Tuning a minibinder against a HicB family protein

A phenylalanine jutted from a helix of the target, a HicB family protein from Candidatus Roizmanbacteria, offering a broad, oily surface to any partner. Leucines lay beside it, with charged side chains and a stretch of beta strand nearby. The binder set against this site was a helical miniprotein of 92 residues.

The target, possibly one domain of a larger protein: METRILNYKIVIEKEKDDFVAYCQVLGLSDYGKTIDQALKRMKDLIKFHVELLTDSGYAVPVEKESSTLITSVEIPVSSSIKFSYV

The starting binder: MNIEKVLEKLDEYEDEILEVIDKDGKPMNRKSVKVHMELFKKVLDANPSQKQLDKLEEAADYLEEFFSGFPNADKLDDVYDYMYDVVEELKN

This is the structural model for those sequences.
């Protein structure tokens, strides 16, 4: 049996007392009181969603790894990040 | 069970969920619920196996947990109960 590792990009936004996690490729969101909780709930949601698609014979949307570089730079700015809807 | 009526009722319940999100949620939450409900209805309408029905129960549980942090979560109790009852009826 072969296994494959899927990687999905997750965006997190702070909202009042919550952190909201969003997976754009799958169109899924979840939330938690901490970043770690929001990520854990998102990971569990993605796992459930992918398993149901697979068990039902549907294609799983995946992100291609090859031609996109995501990196980071350190910039001294406000500690908050705000996103507009797209 | 009349699947066409079940799907129509699930569509009505989806609208109720979206109204709660429109009050207290974000556009991302709207999309996520639509994705969740679309898959639930699609699997339900495709003569699901017992293994798929177990997953659909999990889908109903997830939805209830998702809204447990919302101020008006009790307004959706009928939705979760209906989803669970439909799945339970197909399992038996």
């Amino acid at each position: 049996m072969e296994t494959r590792i899927l990687n999905y990009k997750i965006v997190i936004e702070k909202e009042k007392d919550d952190f909201v996690a969003y997976c754009q490729v799958l169109g899924l969101s979840d939330y938690g009181k901490t970043i770690d909780q929001a990520l854990k709930r998102m990971k569990d949601l993605i796992k459930f969603h992918v398993e149901l698609l697979t068990d039902s014979g549907y294609a799983v949307p995946v992100e291609k790894e090859s031609s996109t570089l995501i990196t980071s730079v350190e910039i001294p700015v406000s500690s908050s990040i705000k996103f507009s809807y797209v | 069970m009349n699947i066409e009526k079940v799907l129509e009722k699930l569509d009505e319940y989806e609208d109720e969920i979206l109204e709660v999100i429109d009050k207290d949620g974000k556009p991302m939450n709207r999309k996520s619920v639509k994705v969740h409900m679309e898959l639930f209805k699609k699997v339900l309408d495709a003569n699901p196996s017992q293994k798929q029905l177990d997953k659909l129960e999990e889908a109903a549980d997830y939805l209830e947990e998702f809204f447990s942090g919302f101020p008006n979560a009790d307004k959706l109790d009928d939705v979760y109960d209906y989803m669970y009852d439909v799945v339970e009826e197909l399992k038996n």

Nothing was measured in a lab; every structure and every effect described here was computed. Each candidate was built from the best design up to that point, called the reference, and compared with it. All changes were made in the binder.

At the outset, the binder's second helix ran from the target's strand at Gly27 to Ser29 across to its Leu52, Leu53 and Tyr58. The third helix lay over the target's Phe48 and reached to its Asp30 and Tyr31.

The first candidate carried p.Lys42Met, in the second helix, where the lysine had rested against the target's Tyr58. It was predicted to weaken binding sharply, and no reliable bound structure emerged. Methionine has much of lysine's reach without the charge, and the one contact lysine made did not explain so large an effect.

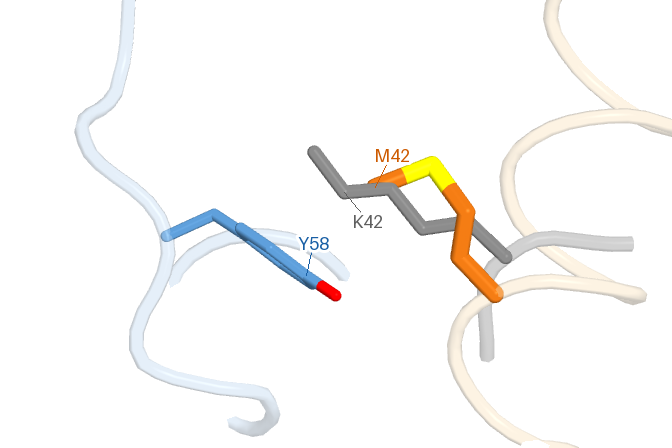
The p.Lys42Met change beside the target's Tyr58, with the old side chain in gray, the new one in orange and target residues in blue. Only one of the repeated predictions is pictured each time, with dashes for its possible hydrogen bonds; the description keeps to bonds found in a majority of the models.

In the loop after the third helix, p.Phe70Asp replaced a ring that had leaned on the target's Tyr31. Predicted binding weakened greatly, and the binder could not be placed with confidence. A small, charged aspartate is a poor stand-in for an aromatic ring, so the loss of nonpolar cover for that tyrosine was a likely cause.

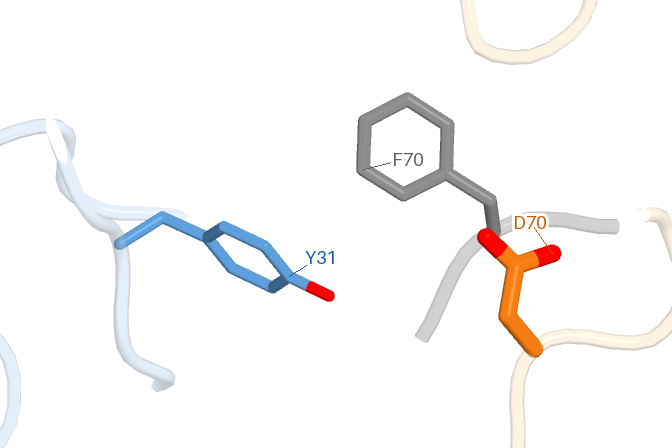
The p.Phe70Asp change and the target's Tyr31.

Next came p.Tyr62Phe, in the third helix. The tyrosine had hydrogen-bonded to the target's Asp30 and the backbone of its Ser29, while lying against its Asp30 and Leu45. This change was also predicted to weaken binding severely, leaving the arrangement of the complex uncertain. Perhaps a rigid ring fitted badly beside those polar groups once it had no hydroxyl to offer them.

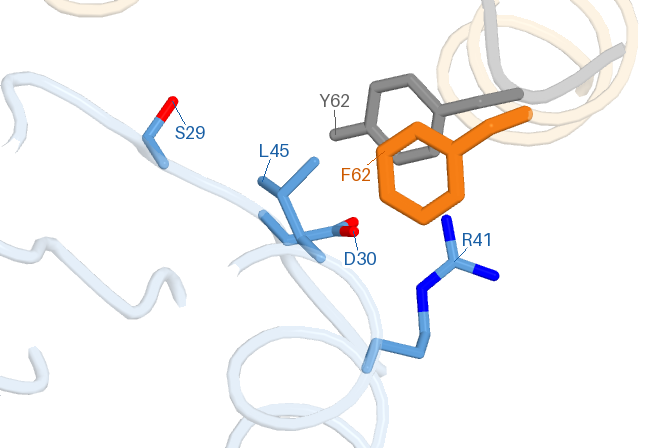
The p.Tyr62Phe change, overlaid on the reference's pose, with the target's Ser29, Asp30, Arg41 and Leu45.

With p.Tyr62Met, the same tyrosine and its hydrogen bonds gave way to a flexible chain. The candidate was predicted to strengthen binding and became the reference. Met62 settled against the target's Leu45 and Phe48. Elsewhere, the binder's His36 gained a hydrogen bond and packing with the target's His49, while the binder's Glu65 lost its salt bridge to the target's Arg41. The hydroxyl was evidently not essential: methionine could probably bend toward the nonpolar patch in a way that phenylalanine could not.

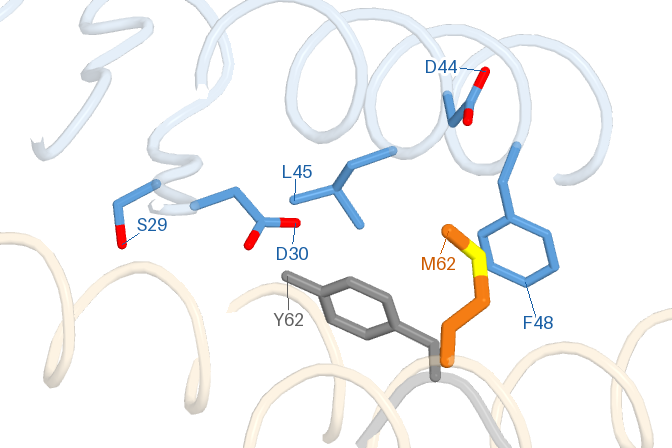
The p.Tyr62Met change among the target's Ser29, Asp30, Asp44, Leu45 and Phe48.

Also in the third helix, p.Lys55Arg altered a residue that paired with the target's Glu51 and touched its Leu52. Predicted binding was essentially unchanged, so the lysine stayed. Arginine kept both partners and added a salt bridge to the target's Asp55. Either long, positive side chain seemed to suit this acidic edge, where competition from water may have limited the value of another charge pair.

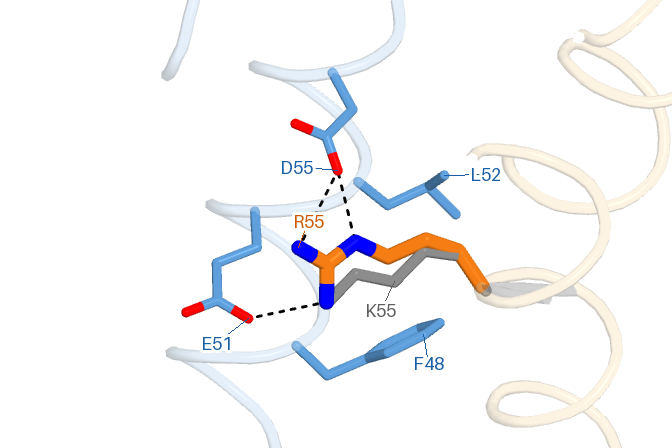
The p.Lys55Arg change with the target's Phe48, Glu51, Leu52 and Asp55.

Back in the second helix, p.Lys31Asn shortened a side chain that, in this reference, lay against the target's Gly27. It was predicted to weaken binding drastically, and no trustworthy complex formed in the model. Asparagine may have been too short to cover the strand there, and it is also less comfortable in a helix.

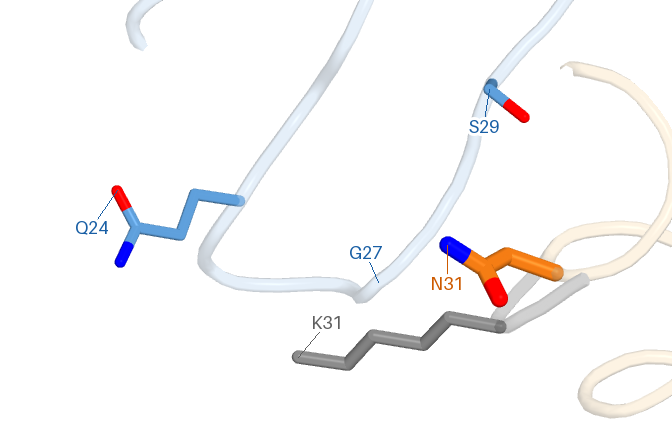
The p.Lys31Asn change near the target's Gln24, Gly27 and Ser29.

Another candidate, p.Lys31Glu, reversed the charge of that same lysine over the target's Gly27. This was predicted to strengthen binding, and Glu31 joined Met62 in the reference. The glutamate still touched the target's Gly27 and now also packed against and hydrogen-bonded to its Tyr22. The binder's Met28 reached the target's Ser29 and the Glu65 salt bridge returned, although the binder's His36 let go of the target's His49. Taken together, the variants suggested that this position needed length and a good helix former, with a carboxylate well suited to the tyrosine's hydroxyl.

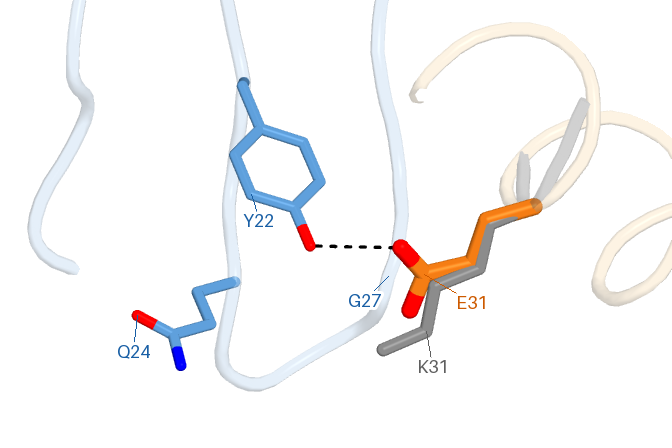
The p.Lys31Glu change with the target's Tyr22, Gln24 and Gly27.

Early in the third helix, p.Gln52Glu put a charge on a residue that hydrogen-bonded to the target's Ser56. The prediction was for weaker binding, and the glutamine was retained. Glutamate preserved the hydrogen bond and packed against the serine, but the binder's Met28, Glu31 and Leu39 lost packing against the target's Ser29, Tyr22 and Tyr58, respectively. Repulsion from the target's nearby Asp55 may have nudged the binder out of position.

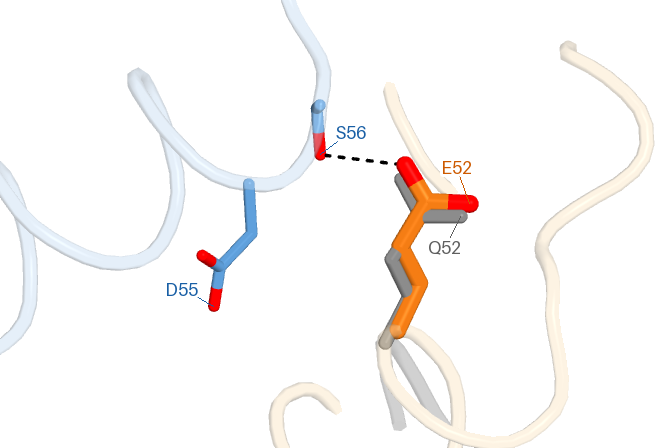
The p.Gln52Glu change beside the target's Asp55 and Ser56.

One candidate combined p.Lys26Arg with p.Asn29His. The lysine, in the loop before the second helix, had touched the target's Glu15 and Val20, and the asparagine, within that helix, had hydrogen-bonded to the target's Ser29. Together they were predicted to strengthen binding, and both were carried forward. Arg26 formed a salt bridge with the target's Asp18, while His29 kept the hydrogen bond and laid its ring against the target's Ser29 and Asp30. The binder's His36 engaged the target's Phe48 and His49, and the binder's Met28 drew away from the target's Tyr22 and Ser29. Fuller coverage of the strand may have helped, but neither change could be credited alone.

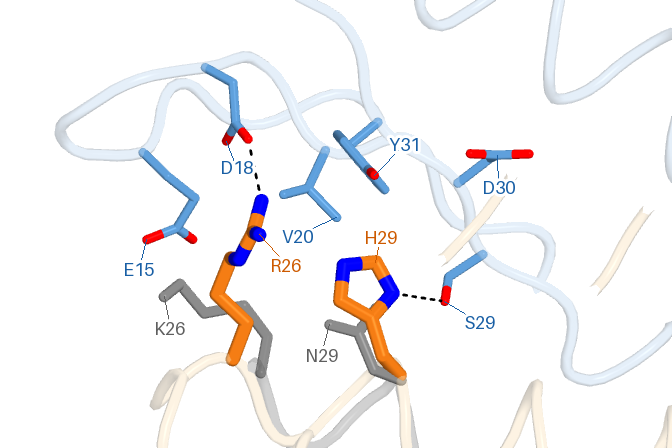
The p.Lys26Arg and p.Asn29His changes with the target's Glu15, Asp18, Val20, Ser29, Asp30 and Tyr31.

Late in the third helix, p.Glu65Trp replaced the glutamate that formed a salt bridge with the target's Arg41. It made no appreciable difference to predicted binding and was set aside. The tryptophan lay against the arginine, as aromatic rings often do, so one modest interaction may simply have replaced another.

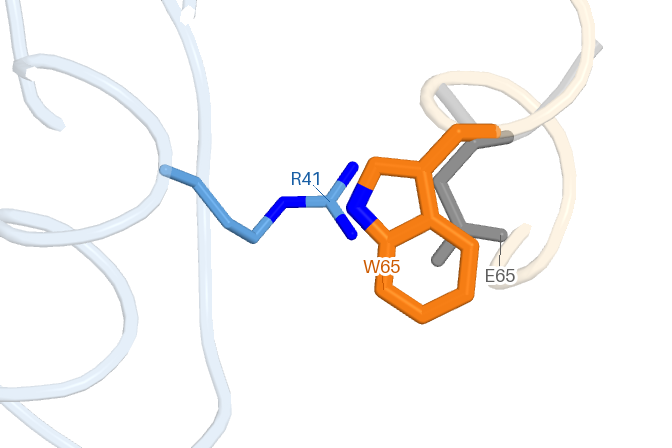
The p.Glu65Trp change and the target's Arg41.

The same bridging glutamate was changed again in p.Glu65Leu. Predicted binding held level, as did the reference. Leucine made a hydrogen bond to the target's Arg41 through its backbone, and the binder's Lys51 packed against the target's Asp55. Since leucine offers neither charge nor a ring, the salt bridge had probably contributed little.

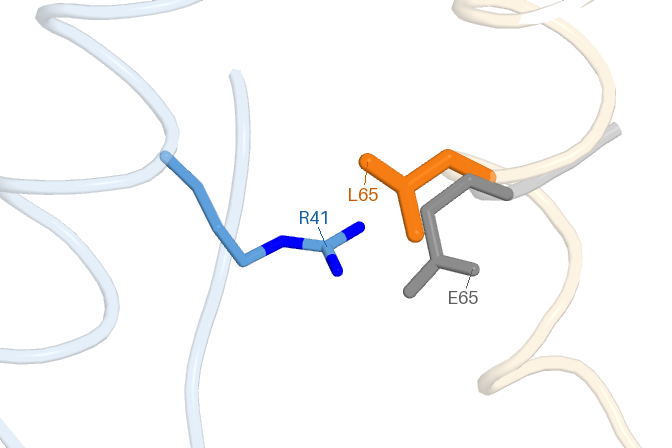
The p.Glu65Leu change next to the target's Arg41.

In the middle of that helix, p.Ala59Gly removed a methyl group that sat on the target's Phe48. The change was predicted neither to strengthen nor to weaken binding, and alanine remained. Glycine only grazed the ring, but the binder's Lys51, Lys55 and Met62 gained packing against the target's Asp55, Glu51 and Asp44, respectively. That slight resettling may have offset the loss.

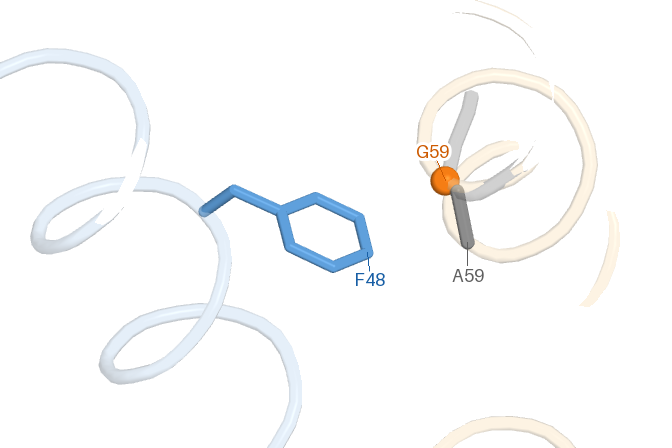
The p.Ala59Gly change over the target's Phe48.

The pair p.Arg26Met and p.Glu65Arg changed the binder's salt-bridge partners for the target's Asp18 and Arg41. Predicted binding stayed about where it was, and neither change was kept. Met26 just brushed the target's Asp18 and Val20. Arg65 paired with the target's Asp30 and contacted its Arg41, bringing like charges together. The binder's Lys51 packed on the target's Asp55, while its His36 left the target's His49. Gains and losses might have cancelled, or all might have been small.

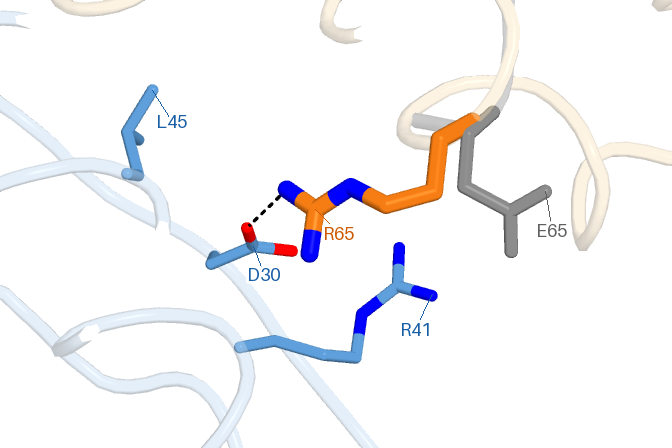
The p.Glu65Arg change with the target's Asp30, Arg41 and Leu45.

Then p.Arg26Met was tried alone, again replacing the arginine paired with the target's Asp18. The model predicted much the same binding, so arginine stayed. Methionine scarcely reached the aspartate, and the link between the binder's His36 and the target's His49 disappeared again. Both interactions thus looked dispensable. This hinted that His29 mattered more in the earlier paired gain, though it was never tested by itself.

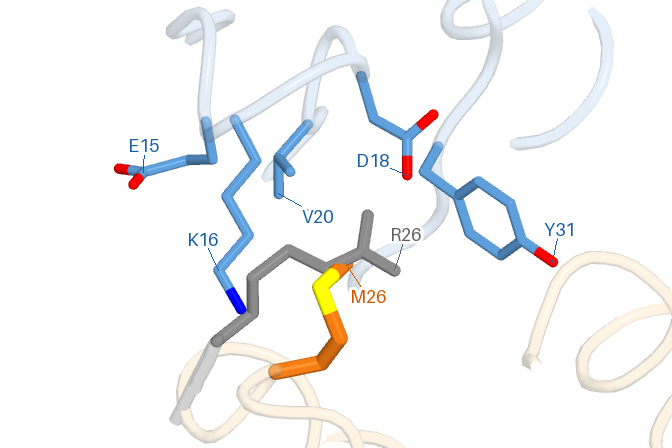
The p.Arg26Met change near the target's Glu15, Lys16, Asp18, Val20 and Tyr31.

In the third helix, p.Glu58Val exchanged another residue resting on the target's Phe48. The predicted effect on binding was negligible, and the reference stood. Valine touched the ring too. The binder's Lys55 gained a salt bridge to the target's Asp55, while the binder's His36 lost the target's Phe48 and His49. Glutamate's carbon stem had apparently served the ring about as well as a nonpolar side chain.

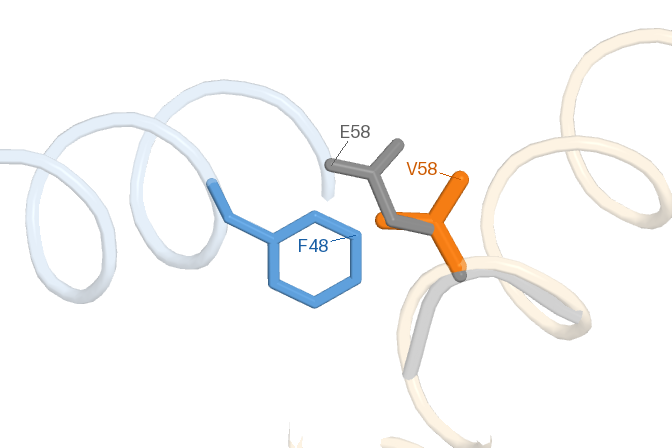
The p.Glu58Val change against the target's Phe48.

Two lysines were replaced in p.Lys42Leu with p.Lys51Gln. The former had lain on the target's Tyr58, and the latter, in the third helix, had formed a salt bridge with the target's Asp55. The combination left predicted binding roughly unaltered and was not adopted. Leu42 kept the tyrosine contact, while Gln51 hardly met the aspartate. The binder's Met28 regained the target's Tyr22, but its Glu31 lost the hydrogen bond there and its Leu39 slipped off the target's Tyr58. A positive charge at position 42 was therefore not always required. The earlier methionine result may have reflected that particular side chain or a more fragile starting design.

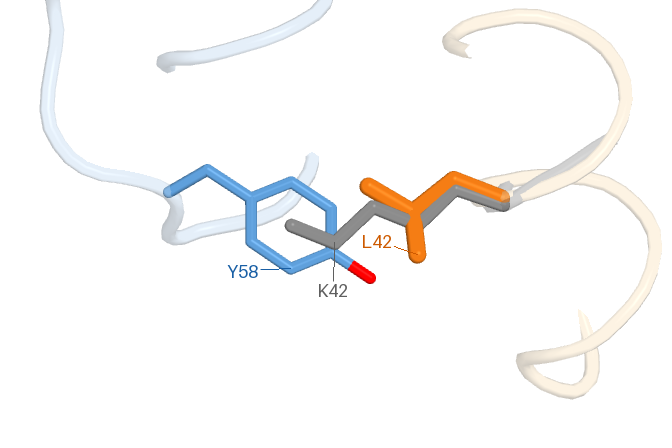
The p.Lys42Leu change beside the target's Tyr58.

In the loop between the second and third helices, p.Ala46Met lengthened a residue that had only skimmed the target's Tyr58. No real shift in binding was predicted, and alanine was kept. Methionine reached the target's Ser56, but a small polar residue at the rim probably offered it little surface worth burying.

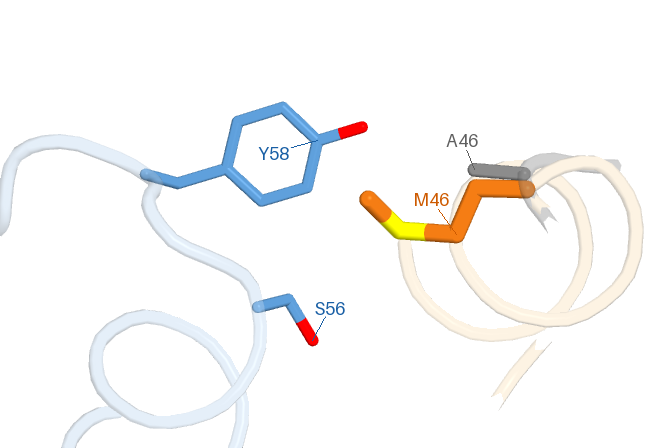
The p.Ala46Met change with the target's Ser56 and Tyr58.

The best design overall carried p.Lys26Arg, p.Asn29His, p.Lys31Glu and p.Tyr62Met. It was predicted to bind far more strongly than the starting design, with a confidently modelled interface.

Its sequence: MNIEKVLEKLDEYEDEILEVIDKDGRPMHRESVKVHMELFKKVLDANPSQKQLDKLEEAADMLEEFFSGFPNADKLDDVYDYMYDVVEELKN

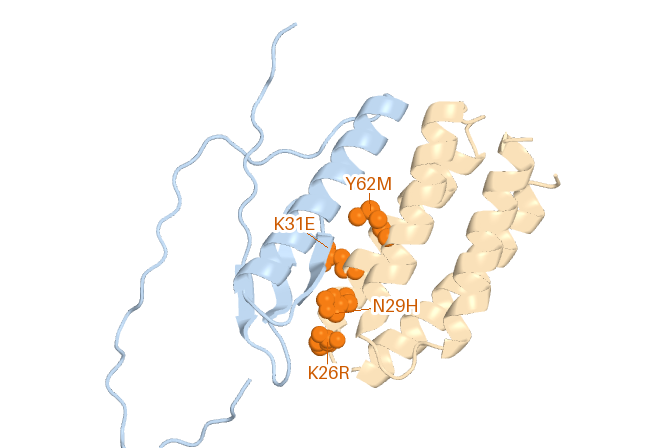
The whole final complex, with the target in pale blue, the binder in pale orange and side chains that differ from the start as orange spheres.

On the target's helix, the predictions favored a flexible, nonpolar side chain at binder position 62, covering Leu45 and Phe48. Along the target's strands, they favored glutamate at binder position 31, reaching Tyr22 and Gly27, and histidine at 29 over Ser29 and Asp30, as tested alongside arginine at 26. They also favored keeping the binder's Phe70 on the target's Tyr31 and a neutral Gln52 at the target's Ser56. The binder's Ser32, Val35, Leu39, Val43 and Phe66 supplied backbone hydrogen bonds and nonpolar packing in the model, but were never varied.

The predictions argued against phenylalanine at binder position 62, asparagine at 31, aspartate at 70 and glutamate at 52, as well as methionine at 42 in the starting design. Binder positions 26, 46, 55, 58, 59 and 65 tolerated the substitutions tried, and salt bridges at the rim could come and go with little effect. What the predictions favored most was close, well-fitted coverage of the target's nonpolar helix face and the strands beside it.